Mutational analysis of a minibinder against PhnB

Target, the PhnB protein from Actinomycetota (possibly a single domain of it): MSIDTTTHVNLRGDARAALEFYRSVFGGDLVAVTYADAHAAQRPEEADQIMWGQVTSPDGFRIMAYDVPSSRPWSRGDSPYFVSVRGADADEVSGYWKRLSADDRSTVVVDLAPSGWAPLYGMVTDPFGVTWVLDVAVTR

Starting minibinder, 73 residues: MEEIEVEGEDGEEMKRELMRYLKENWDSIKLVYIEEDNITLSTDEMTVKFSKKSLSEEQLDEIYRAIMRRFLR

Structure prediction before any mutation:
């Protein structure tokens, strides 16, 4: 009956590292397929780049990533979106935050802290340019 | 972590070995890399790399469907 939505991060050569990073933050399973496997590599040096990969966790996290081939223009760019991770459990959300922000290439935009509208709220840009908003939902 | 490489000239036997490993470790496999020459399937304790060299496109398609059935939700 349903559809799902999933962030699909597009990179230029960094998708394997990004997927491994997201698994280290959120846990779960990683599957990745290279361009060489699909007989789709346009250049020998791109054969090991990721045509498609995914991390899924038992807690409901899912992200996809791939490497844009050199035949297509790409830039990291600025985006009008963030990825929101909202949980009910402050310890769980804090765990994701700590792992996401622990890389010295990450940039904390708003420290994870109590706010007027959420028990915890924070914002961080990761090493691959994705900005995450983490918060804890109010529960009864 | 233990690493094992599985190679062979018989594509049907190779497919059978890979499918058996996938079935026997269905819930334990955490990492899958599908690459040019190898399919790598890792648990927390062991990494097994299966050579793709003897596998036909038809045999690979069967393997990929099984992997995707496990990892796409």
């Amino acid at each position: 009956m349903s559809i799902d939505t999933t962030t699909h991060v597009n990179l230029r050569g960094d998708a394997r590292a990004a997927l491994e990073f997201y698994r280290s933050v959120f846990g779960g399973d990683l599957v990745a397929v290279t361009y060489a496997d699909a007989h789709a590599a346009q250049r020998p040096e791109e054969a090991d780049q990721i045509m498609w990969g995914q991390v899924t966790s038992p807690d409901g996290f899912r992200i996809m990533a791939y490497d844009v081939p050199s035949s297509r223009p790409w830039s990291r760019g600025d985006s009008p979106y963030f990825v929101s991770v909202r949980g009910a459990d402050a310890d769980e959300v804090s765990g994701y935050w700590k792992r996401l922000s622990a890389d010295d290439r990450s940039t904390v935009v708003v420290d994870l802290a109590p706010s007027g509208w959420a028990p915890l709220y924070g914002m961080v840009t990761d090493p691959f340019g994705v900005t995450w908003v983490l918060d804890v939902a109010v529960t009864r | 972590m233990e690493e094992i490489e599985v190679e062979g000239e018989d594509g049907e036997e190779m497919k059978r070995e890979l499918m058996r490993y996938l079935k026997e470790n269905w819930d334990s496999i955490k990492l899958v890399y599908i690459e040019e020459d190898n399919i790598t399937l890792s648990t927390d304790e062991m990494t097994v790399k299966f050579s793709k060299k003897s596998l036909s496109e038809e045999q690979l398609d069967e393997i990929y469907r099984a992997i995707m059935r496990r990892f796409l939700r």

The site centered on a target strand spanning D29 to T34, flanked by the helix residues R16, E20, R23 and D37 and by W52 on another strand. In the starting design, binder residues 30 to 34, in its second strand, paired with the target strand through backbone hydrogen bonds. The binder's second helix and tail lay against target D37, V31, D29 and W52. All complexes were modeled, and every binding outcome is a prediction rather than a measurement. The starting design was the first baseline, and any mutant that improved on the baseline replaced it.

1. K30R/I34L changed both ends of the binder's pairing strand. K30 had made backbone hydrogen bonds with target L30, while I34 had made them with A32 and T34 and rested against V33 and D37. The result was a large predicted gain, and the mutant became the baseline. The backbone pairing persisted. R30 formed a salt bridge with target D29, despite the nearby positive charge of R23, and L34 kept V33 but left D37. Binder D44 also gained a salt bridge with target R23. The added charge pairs may have helped, but neither mutation was tested alone.

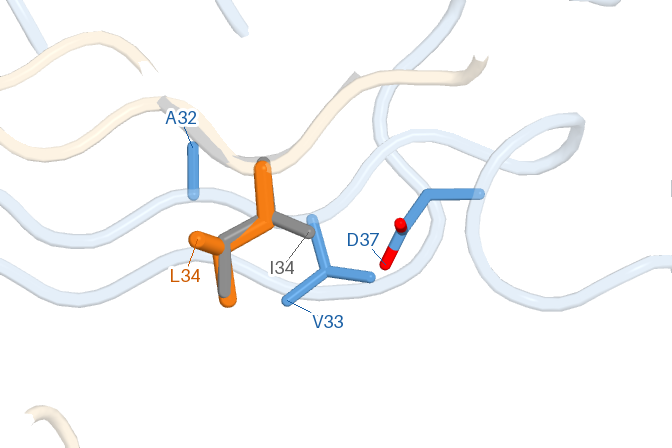
I34L with target A32, V33 and D37; in the close-ups, the old side chain is gray, the new one orange and the target's residues blue. The close-ups each come from a single predicted structure, whose polar contacts are dashed; a bond that most other predictions lack is treated as absent in the text.

2. Y33V replaced a binder tyrosine that lay against target R16, L30 and A32 and hydrogen-bonded to E20. Predicted affinity fell sharply, and the complex could not be modeled reliably. Valine suits a strand, but it probably covered too little of this surface, and it has no hydroxyl to offer E20.

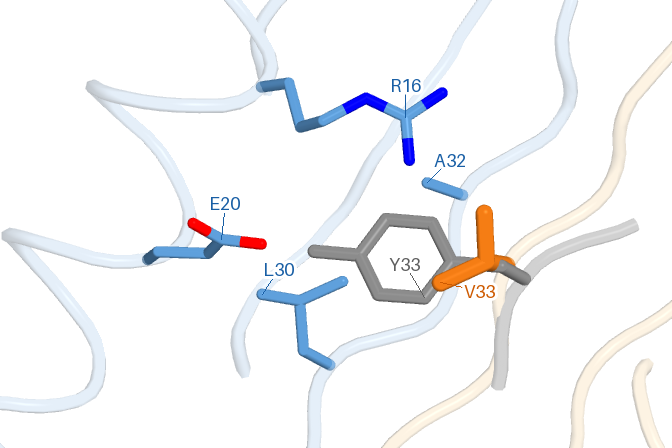
Y33V, overlaid on the earlier design's pose, with target R16, E20, L30 and A32.

3. E35F altered the binder loop just past the strand, where E35 formed a salt bridge with target R16, touched T34 and sat near the like charge of D48. The mutant scored far below the baseline, with no dependable binding geometry. Pairing with R16 apparently mattered more than any relief from repulsion by D48.

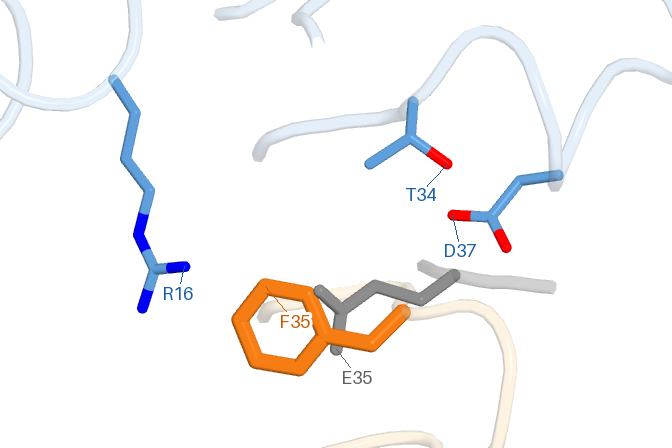
E35F with target R16, T34 and D37.

4. E35P put proline in place of the same partner of target R16. This was predicted to be highly damaging, and the binder's placement became uncertain. The missing charge was again a likely cause, and proline may also have constrained the backbone at the strand's exit.

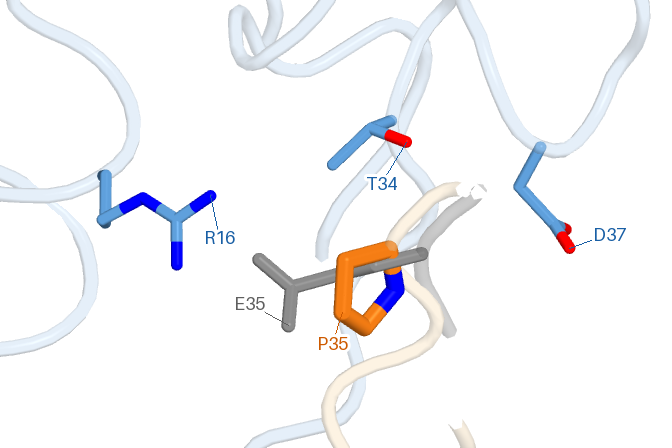
E35P, overlaid on the earlier design's pose, with target R16, T34 and D37.

5. R30F/E35D changed the binder residues that formed salt bridges with target D29 and R16, respectively. A large predicted loss followed, without a credible model of the complex. Phenylalanine cannot pair with an acid, and aspartate keeps its charge but may fall short of R16. Either or both could have been responsible.

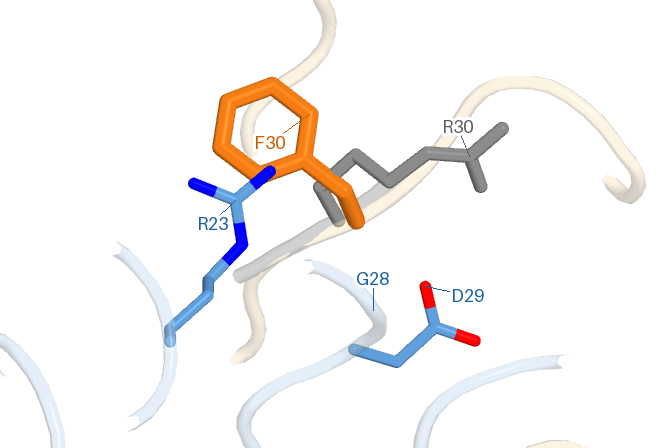
R30F with target R23, G28 and D29.

6. L34T/D44Q replaced the binder leucine resting on target V33 and the aspartate paired with target R23. The combination was computed to be strongly unfavorable, and no trustworthy arrangement emerged. Threonine offers less nonpolar surface and glutamine has no charge, but their effects could not be separated.

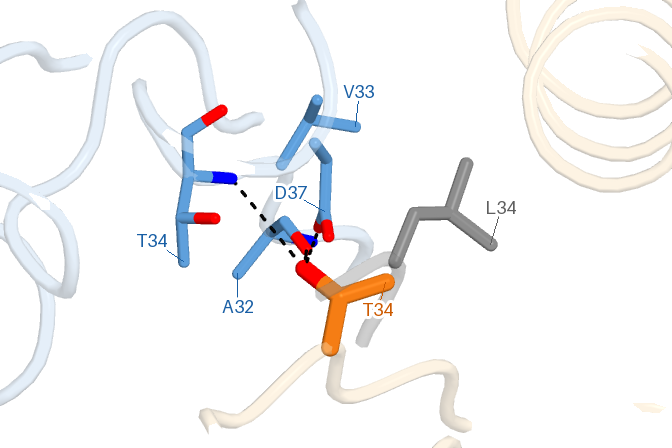
L34T with target A32, V33, T34 and D37.

7. Y33E placed an acid where the binder's tyrosine met target R16, E20, L30 and A32. Predicted affinity dropped steeply, leaving the binding mode unresolved. Glutamate could in principle attract R16, but it would also face E20 and nonpolar side chains. As with valine, losing the ring and its hydroxyl was a plausible cause.

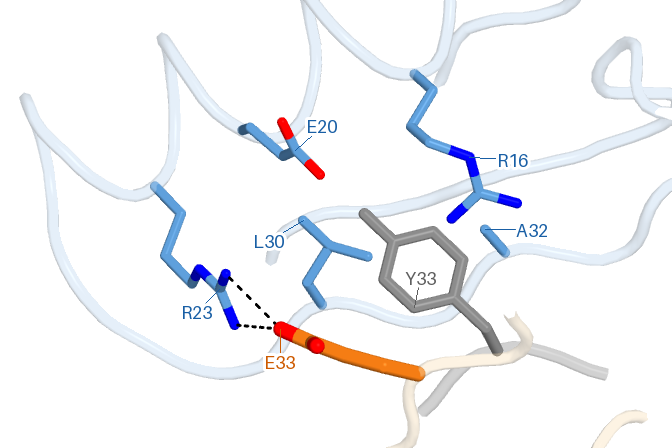
Y33E with target R16, E20, R23, L30 and A32.

8. K52M exchanged the binder lysine that formed a salt bridge with target D37 for an uncharged residue of similar length. It scored below the baseline. M52 only grazed D37, and the salt bridges from binder E35 to target R16 and binder D44 to target R23 disappeared too. Binder F71 gained a backbone hydrogen bond to target Q54, and R30 moved away from target R23. The lysine may therefore have helped position the wider interface.

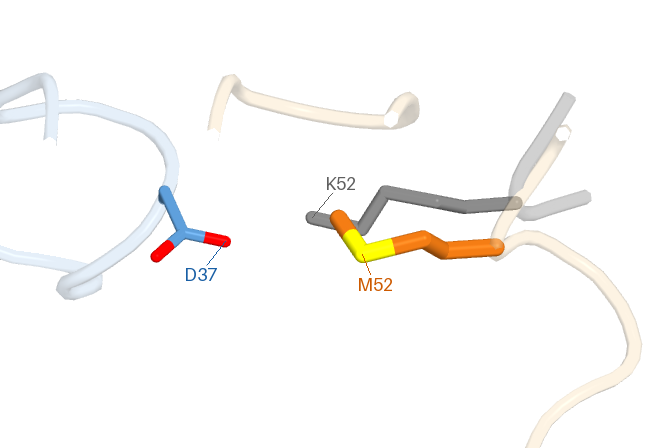
K52M with target D37.

9. V32D changed the middle of the binder's pairing strand, where valine made backbone hydrogen bonds with target L30 and A32 and nestled against V31. The predicted loss was large, and the binder could not be placed with confidence. Aspartate favors strands poorly, and burying its charge beside V31 would probably be costly.

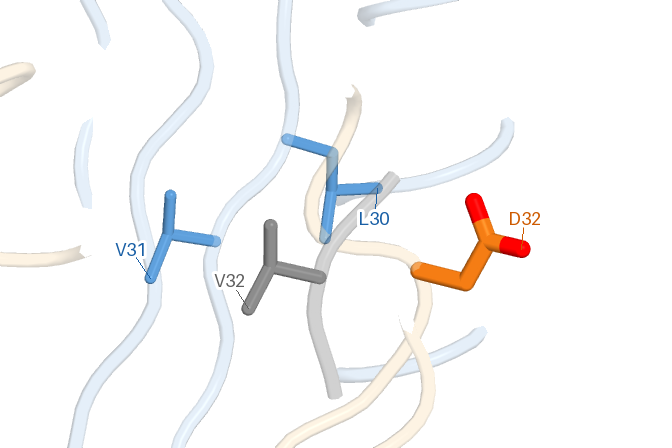
V32D, overlaid on the earlier design's pose, with target L30 and V31.

10. L72K replaced a leucine in the binder's tail that leaned on target W52. It was predicted to be tolerated, with essentially no change, and was not carried forward. K72 made no lasting contact with the target, while binder F71 gained a backbone hydrogen bond to target Q54. The leucine's packing thus seemed dispensable.

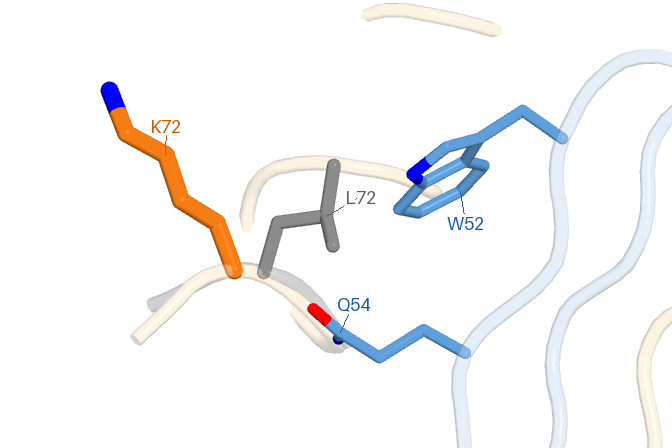
L72K with target W52 and Q54.

11. E35Y substituted a polar aromatic residue for the binder glutamate paired with target R16. Predicted affinity fell far below the baseline, and the docking was again unreliable. A hydroxyl apparently could not stand in for the carboxylate, consistent with the other mutants that removed this charge.

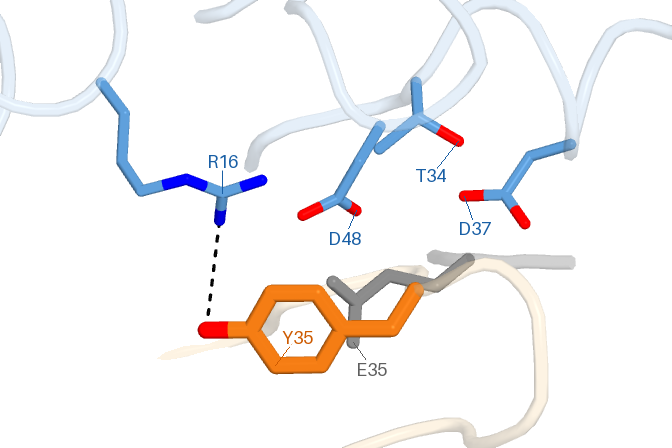
E35Y with target R16, T34, D37 and D48.

12. L34F enlarged the binder residue that touched target V33 and made backbone hydrogen bonds with A32 and T34. Predicted affinity was about level, so leucine stayed. F34 kept those contacts and also reached target V31 and D37, and binder M68 met V31. However, binder E35 lost its packing against target T34, as did Y64 against D37. The position appeared to have room for a ring, with gains and losses roughly canceling.

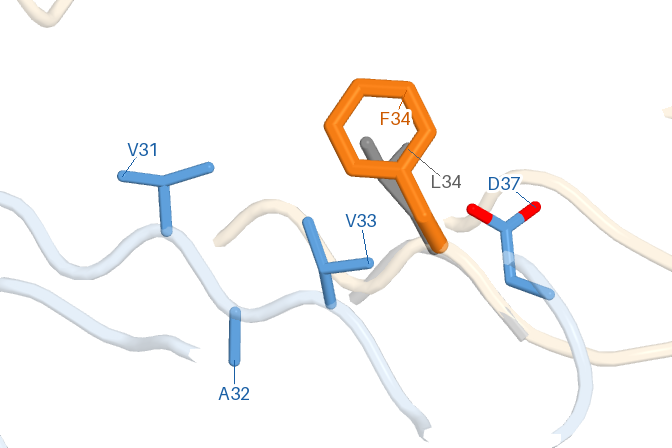
L34F with target V31, A32, V33 and D37.

13. L31I swapped isomers at a binder strand position lying against target R23 and L30. The mutant scored above the baseline and replaced it. I31 touched the same residues, so the contacts did not explain the gain. Isoleucine's stronger preference for strands may have steadied the pairing segment.

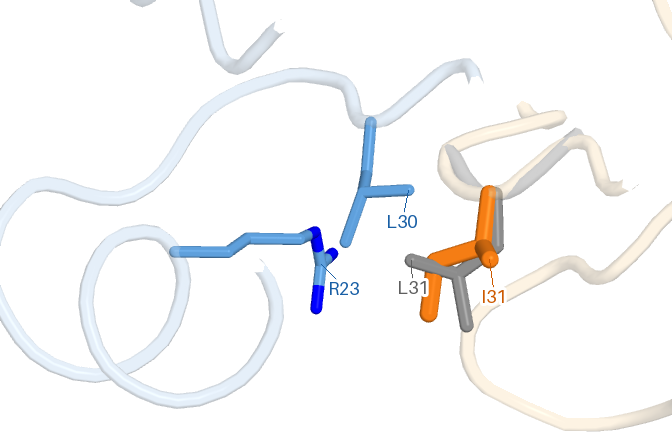
L31I with target R23 and L30.

14. L72A shortened the binder's tail residue that rested on target W52. This was predicted to be advantageous and was carried forward. A72 still touched W52, and binder M68 now packed against it as well. A small side chain may have let the helix settle closer to the tryptophan, which the long lysine tried earlier would not have done.

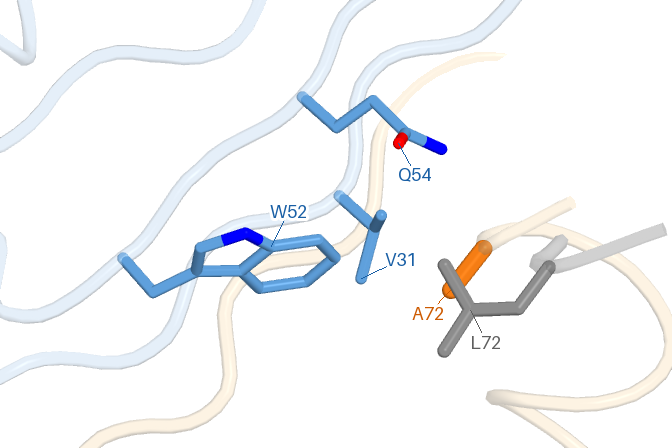
L72A with target V31, W52 and Q54.

15. K52R kept the positive charge of the binder residue paired with target D37 but changed its shape. The result was a predicted loss. R52 retained the salt bridge, and the only other change was that binder R30 no longer packed against target R23. The contacts gave no clear explanation, although charge alone was evidently insufficient here.

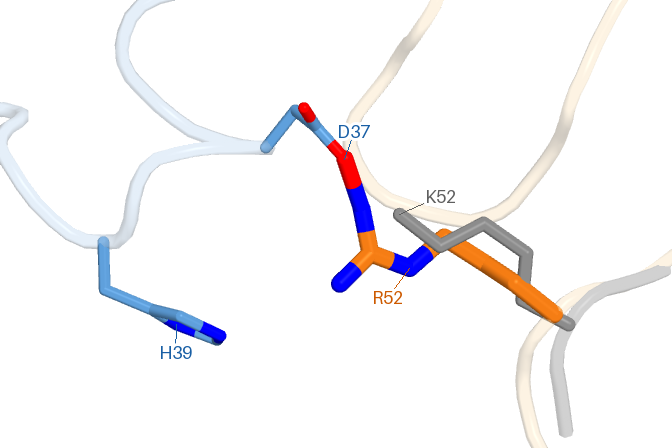
K52R with target D37 and H39.

16. Y64K replaced a tyrosine in the binder's second helix that touched and hydrogen-bonded to target D37. Predicted affinity rose, and the mutation was kept. K64 formed a salt bridge with D37, joining binder K52. Binder L34 also came into contact with D37, and binder E57 hydrogen-bonded to target H39. A positive charge probably complemented this acid better than a neutral hydroxyl had.

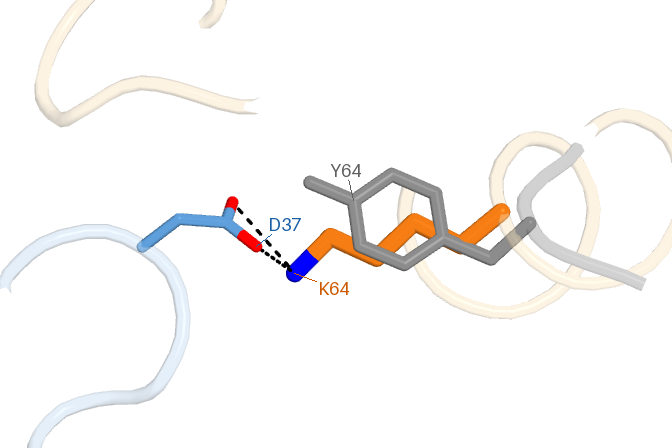
Y64K with target D37.

The best design carried K30R/L31I/I34L/Y64K/L72A. It scored far above the starting design, and its interface was modeled with confidence.

Final sequence: MEEIEVEGEDGEEMKRELMRYLKENWDSIRIVYLEEDNITLSTDEMTVKFSKKSLSEEQLDEIKRAIMRRFAR

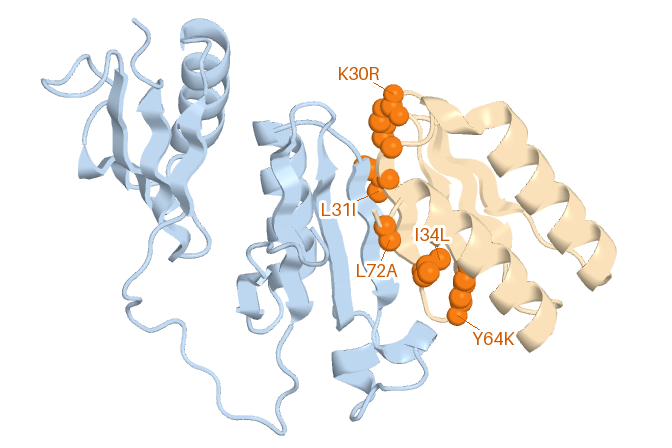
The final complex, with the target in pale blue, the binder in pale orange and the side chains that differ from the start as orange spheres.

Overall, the predictions favored a binder strand paired by its backbone with target L30, A32 and T34. Along that strand they favored isoleucine at 31, valine at 32 against target V31, tyrosine at 33 reaching target E20, and a sizable nonpolar residue, leucine or phenylalanine, at 34. Around it they favored complementary charges: binder E35 for target R16, and lysines at 52 and 64 for target D37. Binder R30 opposite target D29 and binder D44 opposite target R23 fit this pattern, although neither was varied alone. Near target W52, alanine at 72 was preferred, with binder M68 packing alongside. The changes to avoid, on these predictions, were an acid at 32, a small or acidic residue at 33, removal of the charge at 35, and methionine or even arginine at 52.